The target is an RNA polymerase sigma subunit from a Flavobacteriales bacterium, or possibly one domain of it. The binding site spans several helices and adjoining loops, mixing aromatic and aliphatic side chains with charged ones.

Target sequence: MNEVNDKELLKMFQEPKTRNEAFNHIINYNQERIYWHIRKIVLCHEDANDITQNTFLLVYKNLNKFNGKSKIYTWIYRIATNESITFLKKQKKHVFEPLENVSSRLKYHLQEDVYFDGNKIEKKLQETLLELPIKQKIAFNMKYFENMKYNEISEILGTSIGALKANYHHAKEKIKKKLELD

Starting minibinder, 74 residues: MEEVRALYREGLEVFDRLLEAPPGEKRGYYERFKRVIRRVEELIEAGPGSAPRDVYIAKYRLKKLLFFLEYELS

Computed backbone of the complex, before any changes:
């Protein structure tokens, strides 16, 4: 999977001569996965690009302080998730709307975006995903679309494994109910 | 790029055949549909940093259809 393991990358990053090489490897290996994680939360391509860039700037600034107790990609996902949620909260403040109304504006973007194009079933499922509470939506995205294990998601989100299983179950049931409605 | 487009088209064809198939034949199409998704995922794993966005889009769109099939077949 990773050509250079986390311990080796952390060692290289600590040395000024190899720091930029280590950081470039971290970006190149993780950037696209992180972008798609962010985009499923904020939905707009340009916002997702901006948040991806900010995420990796924070990684660079703070990697020296990373304790190494988790995988680097898990830590990056935590940063990316937090930056995405902060972005959504700022949108709410600037437009004076509840988070649920922010989701409605994101549905409008979905109808015009090639990423969210698809047949009738695909579009209905995507619209239903937008109606999920934000933490359920993020947990579903990580578990179902990214194939992450519950322990990894728990570490990223700070939610117990029991609560994650319940959130995932509730998300699946809500989607099932909406697909039953014509 | 042509490889992922061919995989995506295969996935859509298998999906349509599954919906039309008699109940006794649906399992075979379901397993084939999952294999198409697995092949798309392997394109990402071979080069996660270099995998084009079209491969990710194909993966996510097919997985939306897979969720529907798992509900439909349960």
């Amino acid at each position: 999977m990773n050509e250079v393991n986390d311990k080796e990358l952390l060692k290289m990053f600590q040395e000024p001569k190899t720091r930029n090489e280590a950081f470039n490897h971290i970006i190149n290996y993780n950037q696209e996965r992180i972008y798609w994680h962010i985009r499923k939360i904020v939905l707009c391509h340009e916002d997702a690009n901006d948040i991806t860039q900010n995420t990796f700037l924070l990684v660079y600034k703070n990697l020296n302080k990373f304790n190494g107790k988790s995988k680097i990609y898990t830590w990056i996902y935590r940063i990316a998730t937090n930056e995405s949620i902060t972005f959504l909260k700022k949108q709410k403040k600037h437009v004076f709307e509840p988070l649920e109304n922010v989701s409605s504006r994101l549905k409008y973007h979905l109808q015009e975006d090639v990423y969210f194009d698809g047949n009738k079933i695909e579009k209905k499922l995507q619209e239903t995903l937008l109606e999920l509470p934000i933490k359920q939506k993020i947990a579903f995205n990580m578990k179902y679309f990214e194939n992450m294990k519950y322990n990894e998601i728990s570490e990223i989100l700070g939610t117990s494994i029991g609560a994650l299983k319940a959130n995932y179950h509730h998300a699946k049931e809500k989607i099932k109910k909406k697909l039953e409605l014509d | 790029m042509e490889e992922v487009r061919a995989l995506y088209r295969e996935g859509l064809e298998v999906f349509d055949r599954l919906l039309e198939a008699p109940p006794g034949e649906k399992r075979g199409y379901y397993e084939r549909f999952k294999r198409v998704i697995r092949r798309v995922e392997e394109l990402i794993e071979a080069g996660p940093g270099s995998a084009p966005r079209d491969v990710y889009i194909a993966k996510y769109r097919l997985k939306k259809l897979l969720f529907f099939l798992e509900y439909e077949l349960s």

The structures and binding effects described here come from computation, not measurement. The binder meets the target mainly through its third helix. Each variant introduces substitutions into the template, the best binder so far, and is compared with it.

Changing lysine 59 to histidine and glutamate 72 to lysine is likely an improvement. Both sit in the third helix. Lys59 hydrogen-bonds to the backbone of target Phe145, whereas histidine only brushes it, and position 72 has no lasting contact either way. The benefit may be indirect: binder Tyr60 gains a hydrogen bond to target Gln126, and binder Tyr71 now rests against target Leu179. This variant becomes the template.

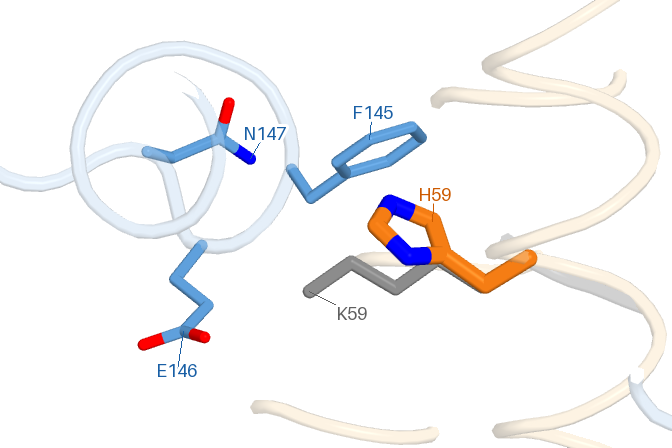
Lysine 59 to histidine beside target Phe145, Glu146 and Asn147, with the old side chain gray, the new one orange and target residues blue. These views use one predicted model apiece and draw its polar contacts as dashes; the text goes by what most predictions agree on, which may be fewer bonds.

Substituting tyrosine 60 to arginine and lysine 63 to leucine should make binding much weaker. Arginine loses the ring's contacts with target Tyr115, Phe116 and Gln126, and brings a positive charge against target Lys40. Leucine still lies against target Tyr144 and Phe145, but its side chain cannot make lysine's hydrogen bonds to Asn147 and the Tyr144 backbone. The binder shifts position, and the template stays.

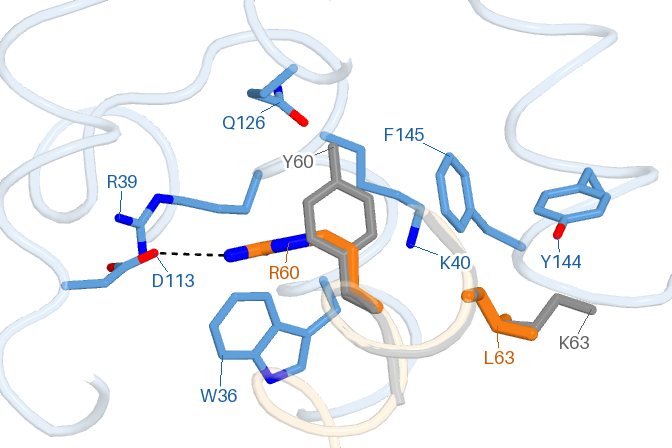
Tyrosine 60 to arginine and lysine 63 to leucine, with target Trp36, Lys40, Gln126, Tyr144 and Phe145.

The pairing of phenylalanine 15 to tyrosine and phenylalanine 67 to valine is predicted to be binding-neutral. In the first helix, position 15 gives up its contact with target Ile121. Valine keeps target Leu125 and Tyr144 but no longer reaches Phe140, Lys172, Ile175 or Lys176. The contacts do not explain why these losses cost so little. Neither substitution is kept.

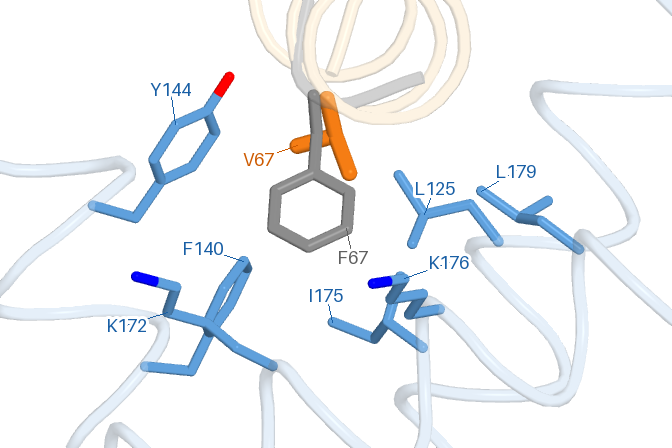
Phenylalanine 67 to valine among target Leu125, Phe140, Tyr144, Lys172, Ile175 and Lys176.

The binder bearing glutamate 41 to leucine and lysine 63 to arginine is expected to stick less well than the template. Glu41, in the second helix, and Lys63 both hydrogen-bond to target Asn147, and neither replacement does. Arginine preserves the charge and the bonds to target Tyr144, so leaving Asn147 without partners is a plausible cause.

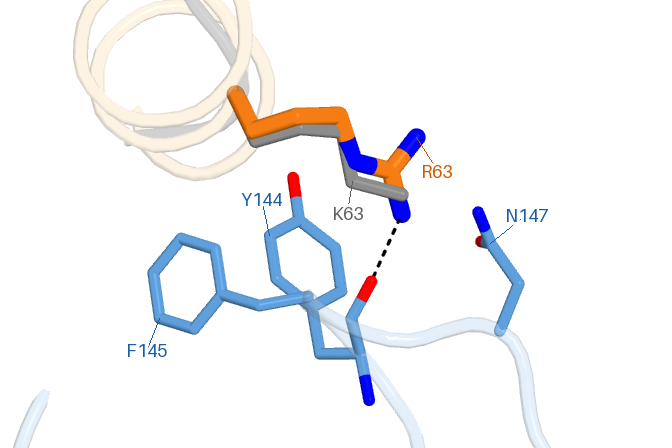
Lysine 63 to arginine near target Tyr144, Phe145 and Asn147.

Lysine 64 to threonine, together with tyrosine 71 to aspartate, is likely a setback. Threonine is too short to keep lysine's hydrogen bond to target Gln126 or its contact with Phe145. Near the binder's C-terminus, aspartate forfeits tyrosine's contact with target Leu179 and turns a hydrogen bond with target Glu180 into a meeting of two negative charges.

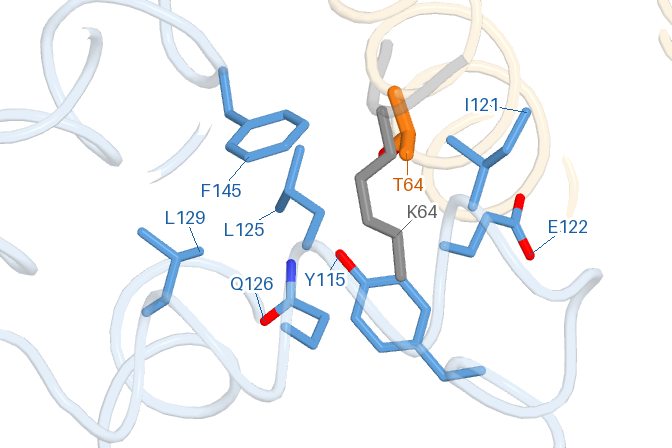
Lysine 64 to threonine with target Glu122, Leu125, Gln126 and Phe145.

Introducing tyrosine 60 to isoleucine and arginine 61 to glutamine should weaken binding. Isoleucine touches only target Trp36 and Lys40, losing the aromatic contacts and the Gln126 bond. Arg61 forms a salt bridge with target Glu122 and a hydrogen bond to the backbone of Asp117, while neutral glutamine engages only Glu122. The binder settles differently, and new contacts with target Phe116 apparently fail to compensate.

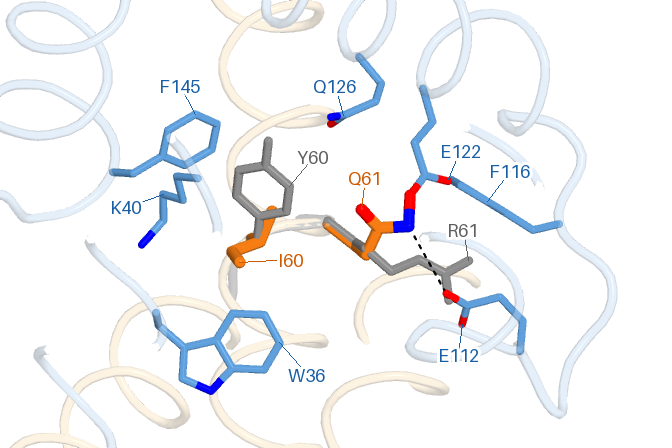
Tyrosine 60 to isoleucine and arginine 61 to glutamine, with target Trp36, Lys40, Phe116, Glu122 and Gln126.

For this binder, proline 48 to tyrosine and tyrosine 56 to tryptophan have little predicted effect. Position 48, in the loop before the third helix, trades target Arg33 for Tyr29. Tryptophan covers target Glu32, Arg33 and Trp36 just as tyrosine does, suggesting that either ring suits this patch. The template is unchanged.

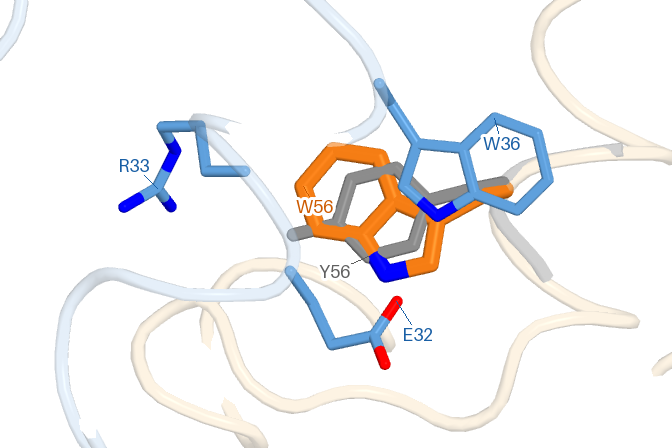
Tyrosine 56 to tryptophan against target Glu32, Arg33 and Trp36.

With glycine 49 to proline and arginine 61 to aspartate, the binder is expected to stick far worse than the template. Proline, which has no amide hydrogen, loses the loop's backbone hydrogen bond with target Tyr29. Aspartate puts a negative charge beside target Glu122, probably replacing attraction with repulsion, and the binder moves on the target.

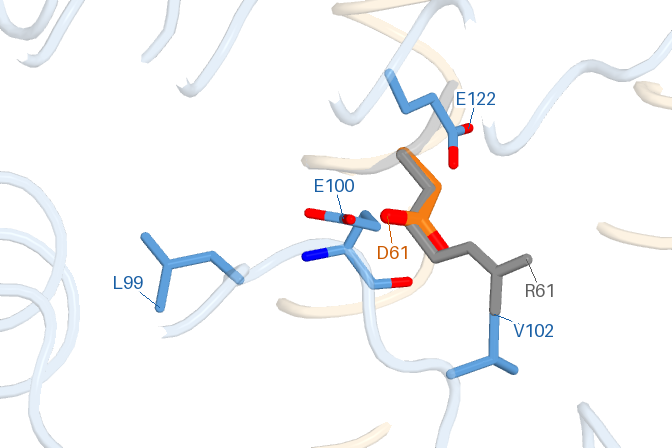
Arginine 61 to aspartate, with the old binder laid onto the new pose, near target Leu99, Glu100, Val102 and Glu122.

Combining tyrosine 56 to methionine with arginine 61 to asparagine is likely a step back. Flexible methionine keeps target Trp36 but lets go of Glu32 and Arg33. Short, uncharged asparagine merely grazes target Tyr115 and makes neither of arginine's polar links. Either loss could be responsible.

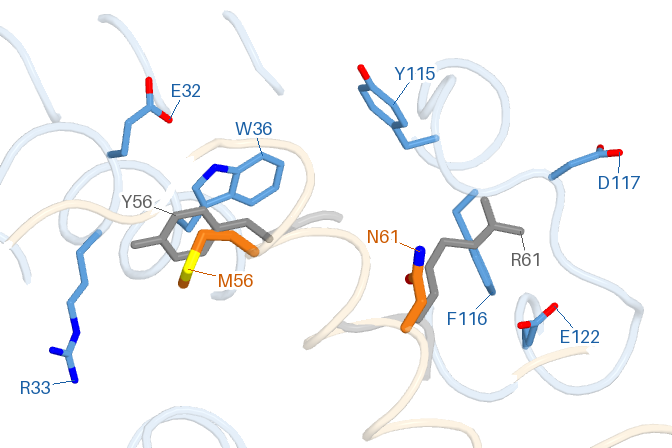
Tyrosine 56 to methionine and arginine 61 to asparagine, with target Glu32, Arg33, Trp36, Tyr115, Asp117 and Glu122.

Adding lysine 63 to serine and phenylalanine 68 to leucine should loosen binding greatly. Serine retains only a contact with target Phe145, and this position's hydrogen bonds to Tyr144 and Asn147 all vanish. Leucine still meets target Ile121 but not Leu179. Both smaller side chains seem to lack the necessary reach.

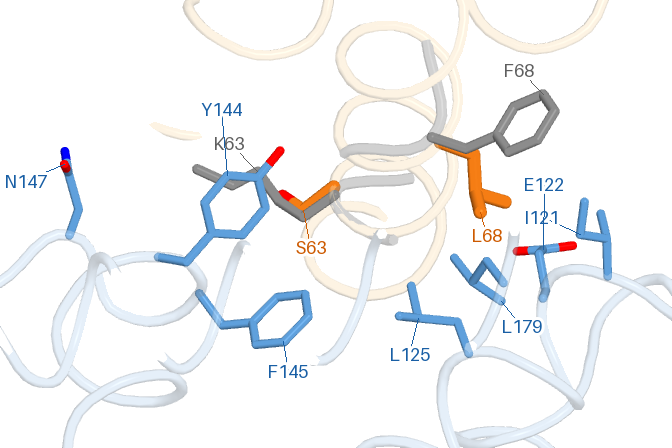
Lysine 63 to serine and phenylalanine 68 to leucine, with target Ile121, Tyr144, Phe145, Asn147 and Leu179.

Glycine 49 to arginine with lysine 64 to phenylalanine hinders binding in the predictions. Arginine finds no steady partner, and the backbone bond to target Tyr29 disappears. Phenylalanine extends the packing to target Leu129, but Gln126 loses its hydrogen bonds from both Lys64 and Tyr60 of the binder. The added hydrophobic contact may not repay those polar losses.

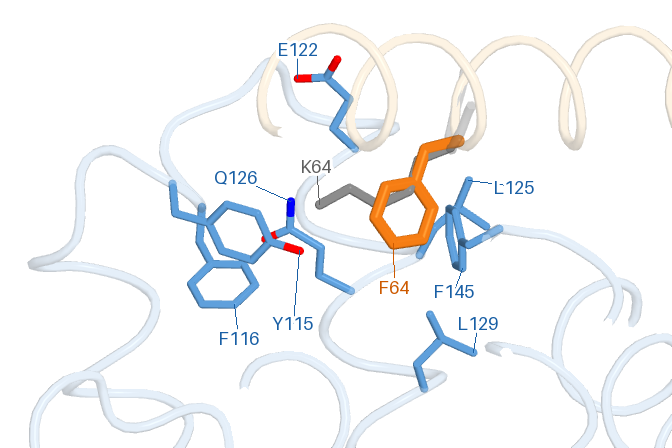
Lysine 64 to phenylalanine among target Leu125, Gln126, Leu129 and Phe145.

The variant carrying glutamate 13 to arginine and tyrosine 56 to arginine is predicted to hold on less well than the template. Position 13, in the first helix, makes no stable contact before or after. Arg56, like methionine earlier, keeps only target Trp36, which suggests that a broad ring is needed to cover Glu32 and Arg33 too.

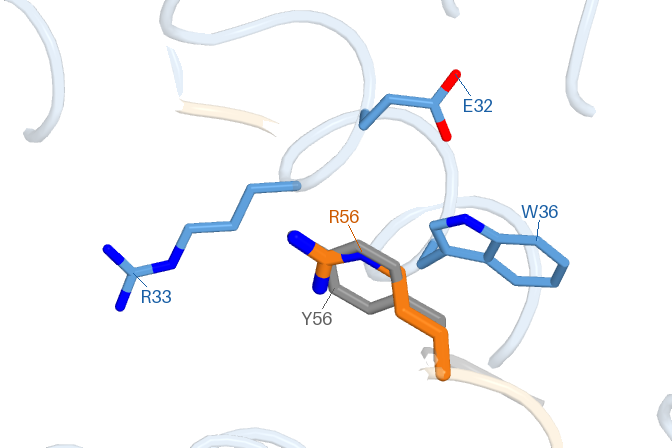
Tyrosine 56 to arginine beside target Glu32, Arg33 and Trp36.

Arginine 61 to histidine plus phenylalanine 67 to glutamate is likely a severe setback. No reliable bound arrangement emerges, so the new contacts are unknown. By general chemistry, mostly neutral histidine is a poor salt-bridge partner for target Glu122, and glutamate would bring charge into the largely hydrophobic surroundings of binder Phe67.

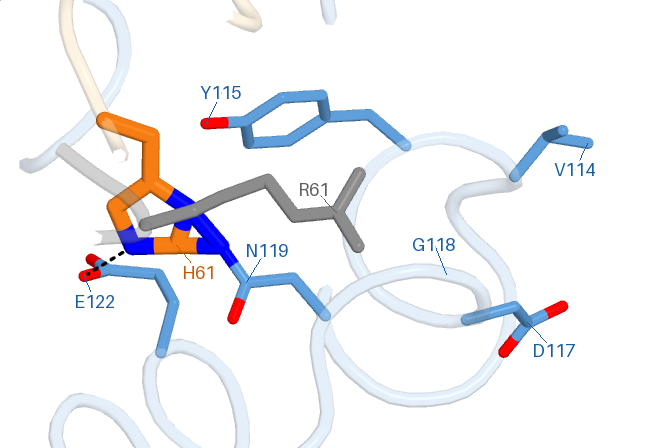
Arginine 61 to histidine near target Tyr115, Asp117 and Glu122.

Making arginine 61 to lysine and glutamate 70 to aspartate should leave binding about the same. Lysine keeps both the salt bridge to target Glu122 and the bond to the Asp117 backbone, supporting the idea that a long, positive side chain is what matters here. Position 70 loses only a faint touch on target Tyr144. The template stands.

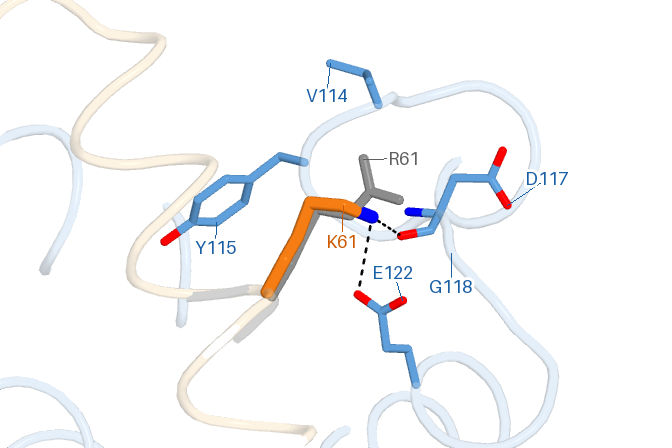
Arginine 61 to lysine with target Tyr115, Asp117 and Glu122.

Proline 52 to threonine and arginine 53 to proline are predicted to help binding. At the end of the loop, position 52 goes from no steady contact to brushing target Glu32. Arg53 lies against target Trp36 but close to the like-charged Arg39, whereas Pro53 rests on Glu32. Relief of that repulsion may contribute, and proline often suits a helix's first turn. The bond from binder Gly49 to target Tyr29 is lost, so it appears dispensable. This variant becomes the template.

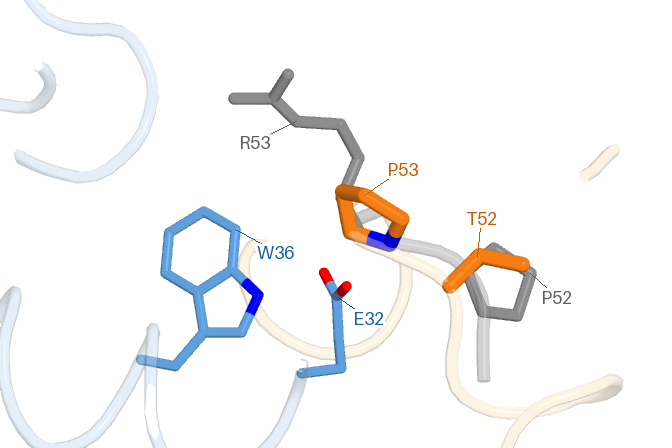
Proline 52 to threonine and arginine 53 to proline beside target Glu32 and Trp36.

The binder bearing arginine 61 to alanine and lysine 64 to isoleucine is expected to stick worse than this template. Alanine scarcely reaches target Glu122, and isoleucine keeps target Leu125 and Phe145 but cannot hydrogen-bond to Gln126. Binder Ile57 and Tyr60 also lose contact with target Tyr115, so the cost may extend beyond the missing polar bonds.

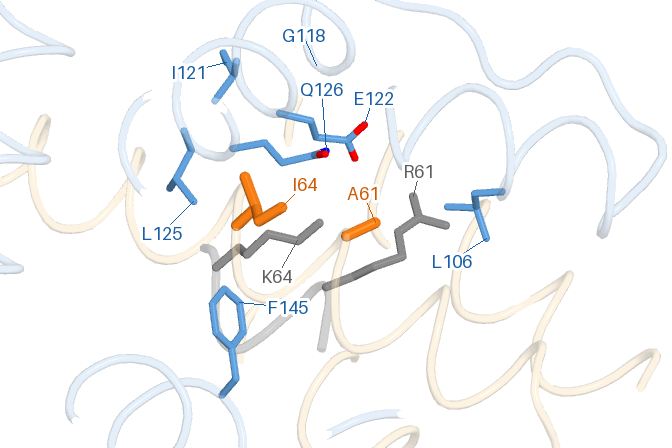
Arginine 61 to alanine and lysine 64 to isoleucine, with target Glu122, Leu125, Gln126 and Phe145.

The best design overall carries lysine 59 to histidine, glutamate 72 to lysine, proline 52 to threonine and arginine 53 to proline. It is predicted to bind far better than the starting design, with a confidently modelled interface.

Final sequence: MEEVRALYREGLEVFDRLLEAPPGEKRGYYERFKRVIRRVEELIEAGPGSATPDVYIAHYRLKKLLFFLEYKLS

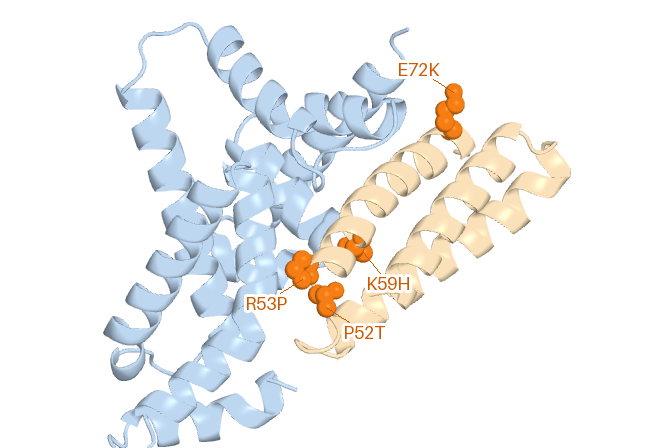
The final complex, with the target pale blue, the binder pale orange and side chains that differ from the start as orange spheres.

Because substitutions come in pairs, each position's role is an inference. The predictions favor a third helix that combines rings with long, positive side chains. Binder position 56 suits tyrosine or tryptophan against target Glu32, Arg33 and Trp36, and binder Tyr60 links the target's aromatic residues to Gln126. Position 61 suits arginine or lysine, reaching target Glu122 and the Asp117 backbone. Lysine is favored at 63, for target Tyr144 and Asn147, and at 64, for target Gln126. Binder Phe67, Phe68 and Tyr71 cover the hydrophobic surface around target Leu179, though valine appears tolerable at 67.

The predictions disfavor acidic residues at binder positions 61, 67 and 71, and short or purely hydrophobic replacements at 60, 61, 63 and 64. The computed gains come with these central residues intact and the edges adjusted, including removal of a positive charge near target Arg39.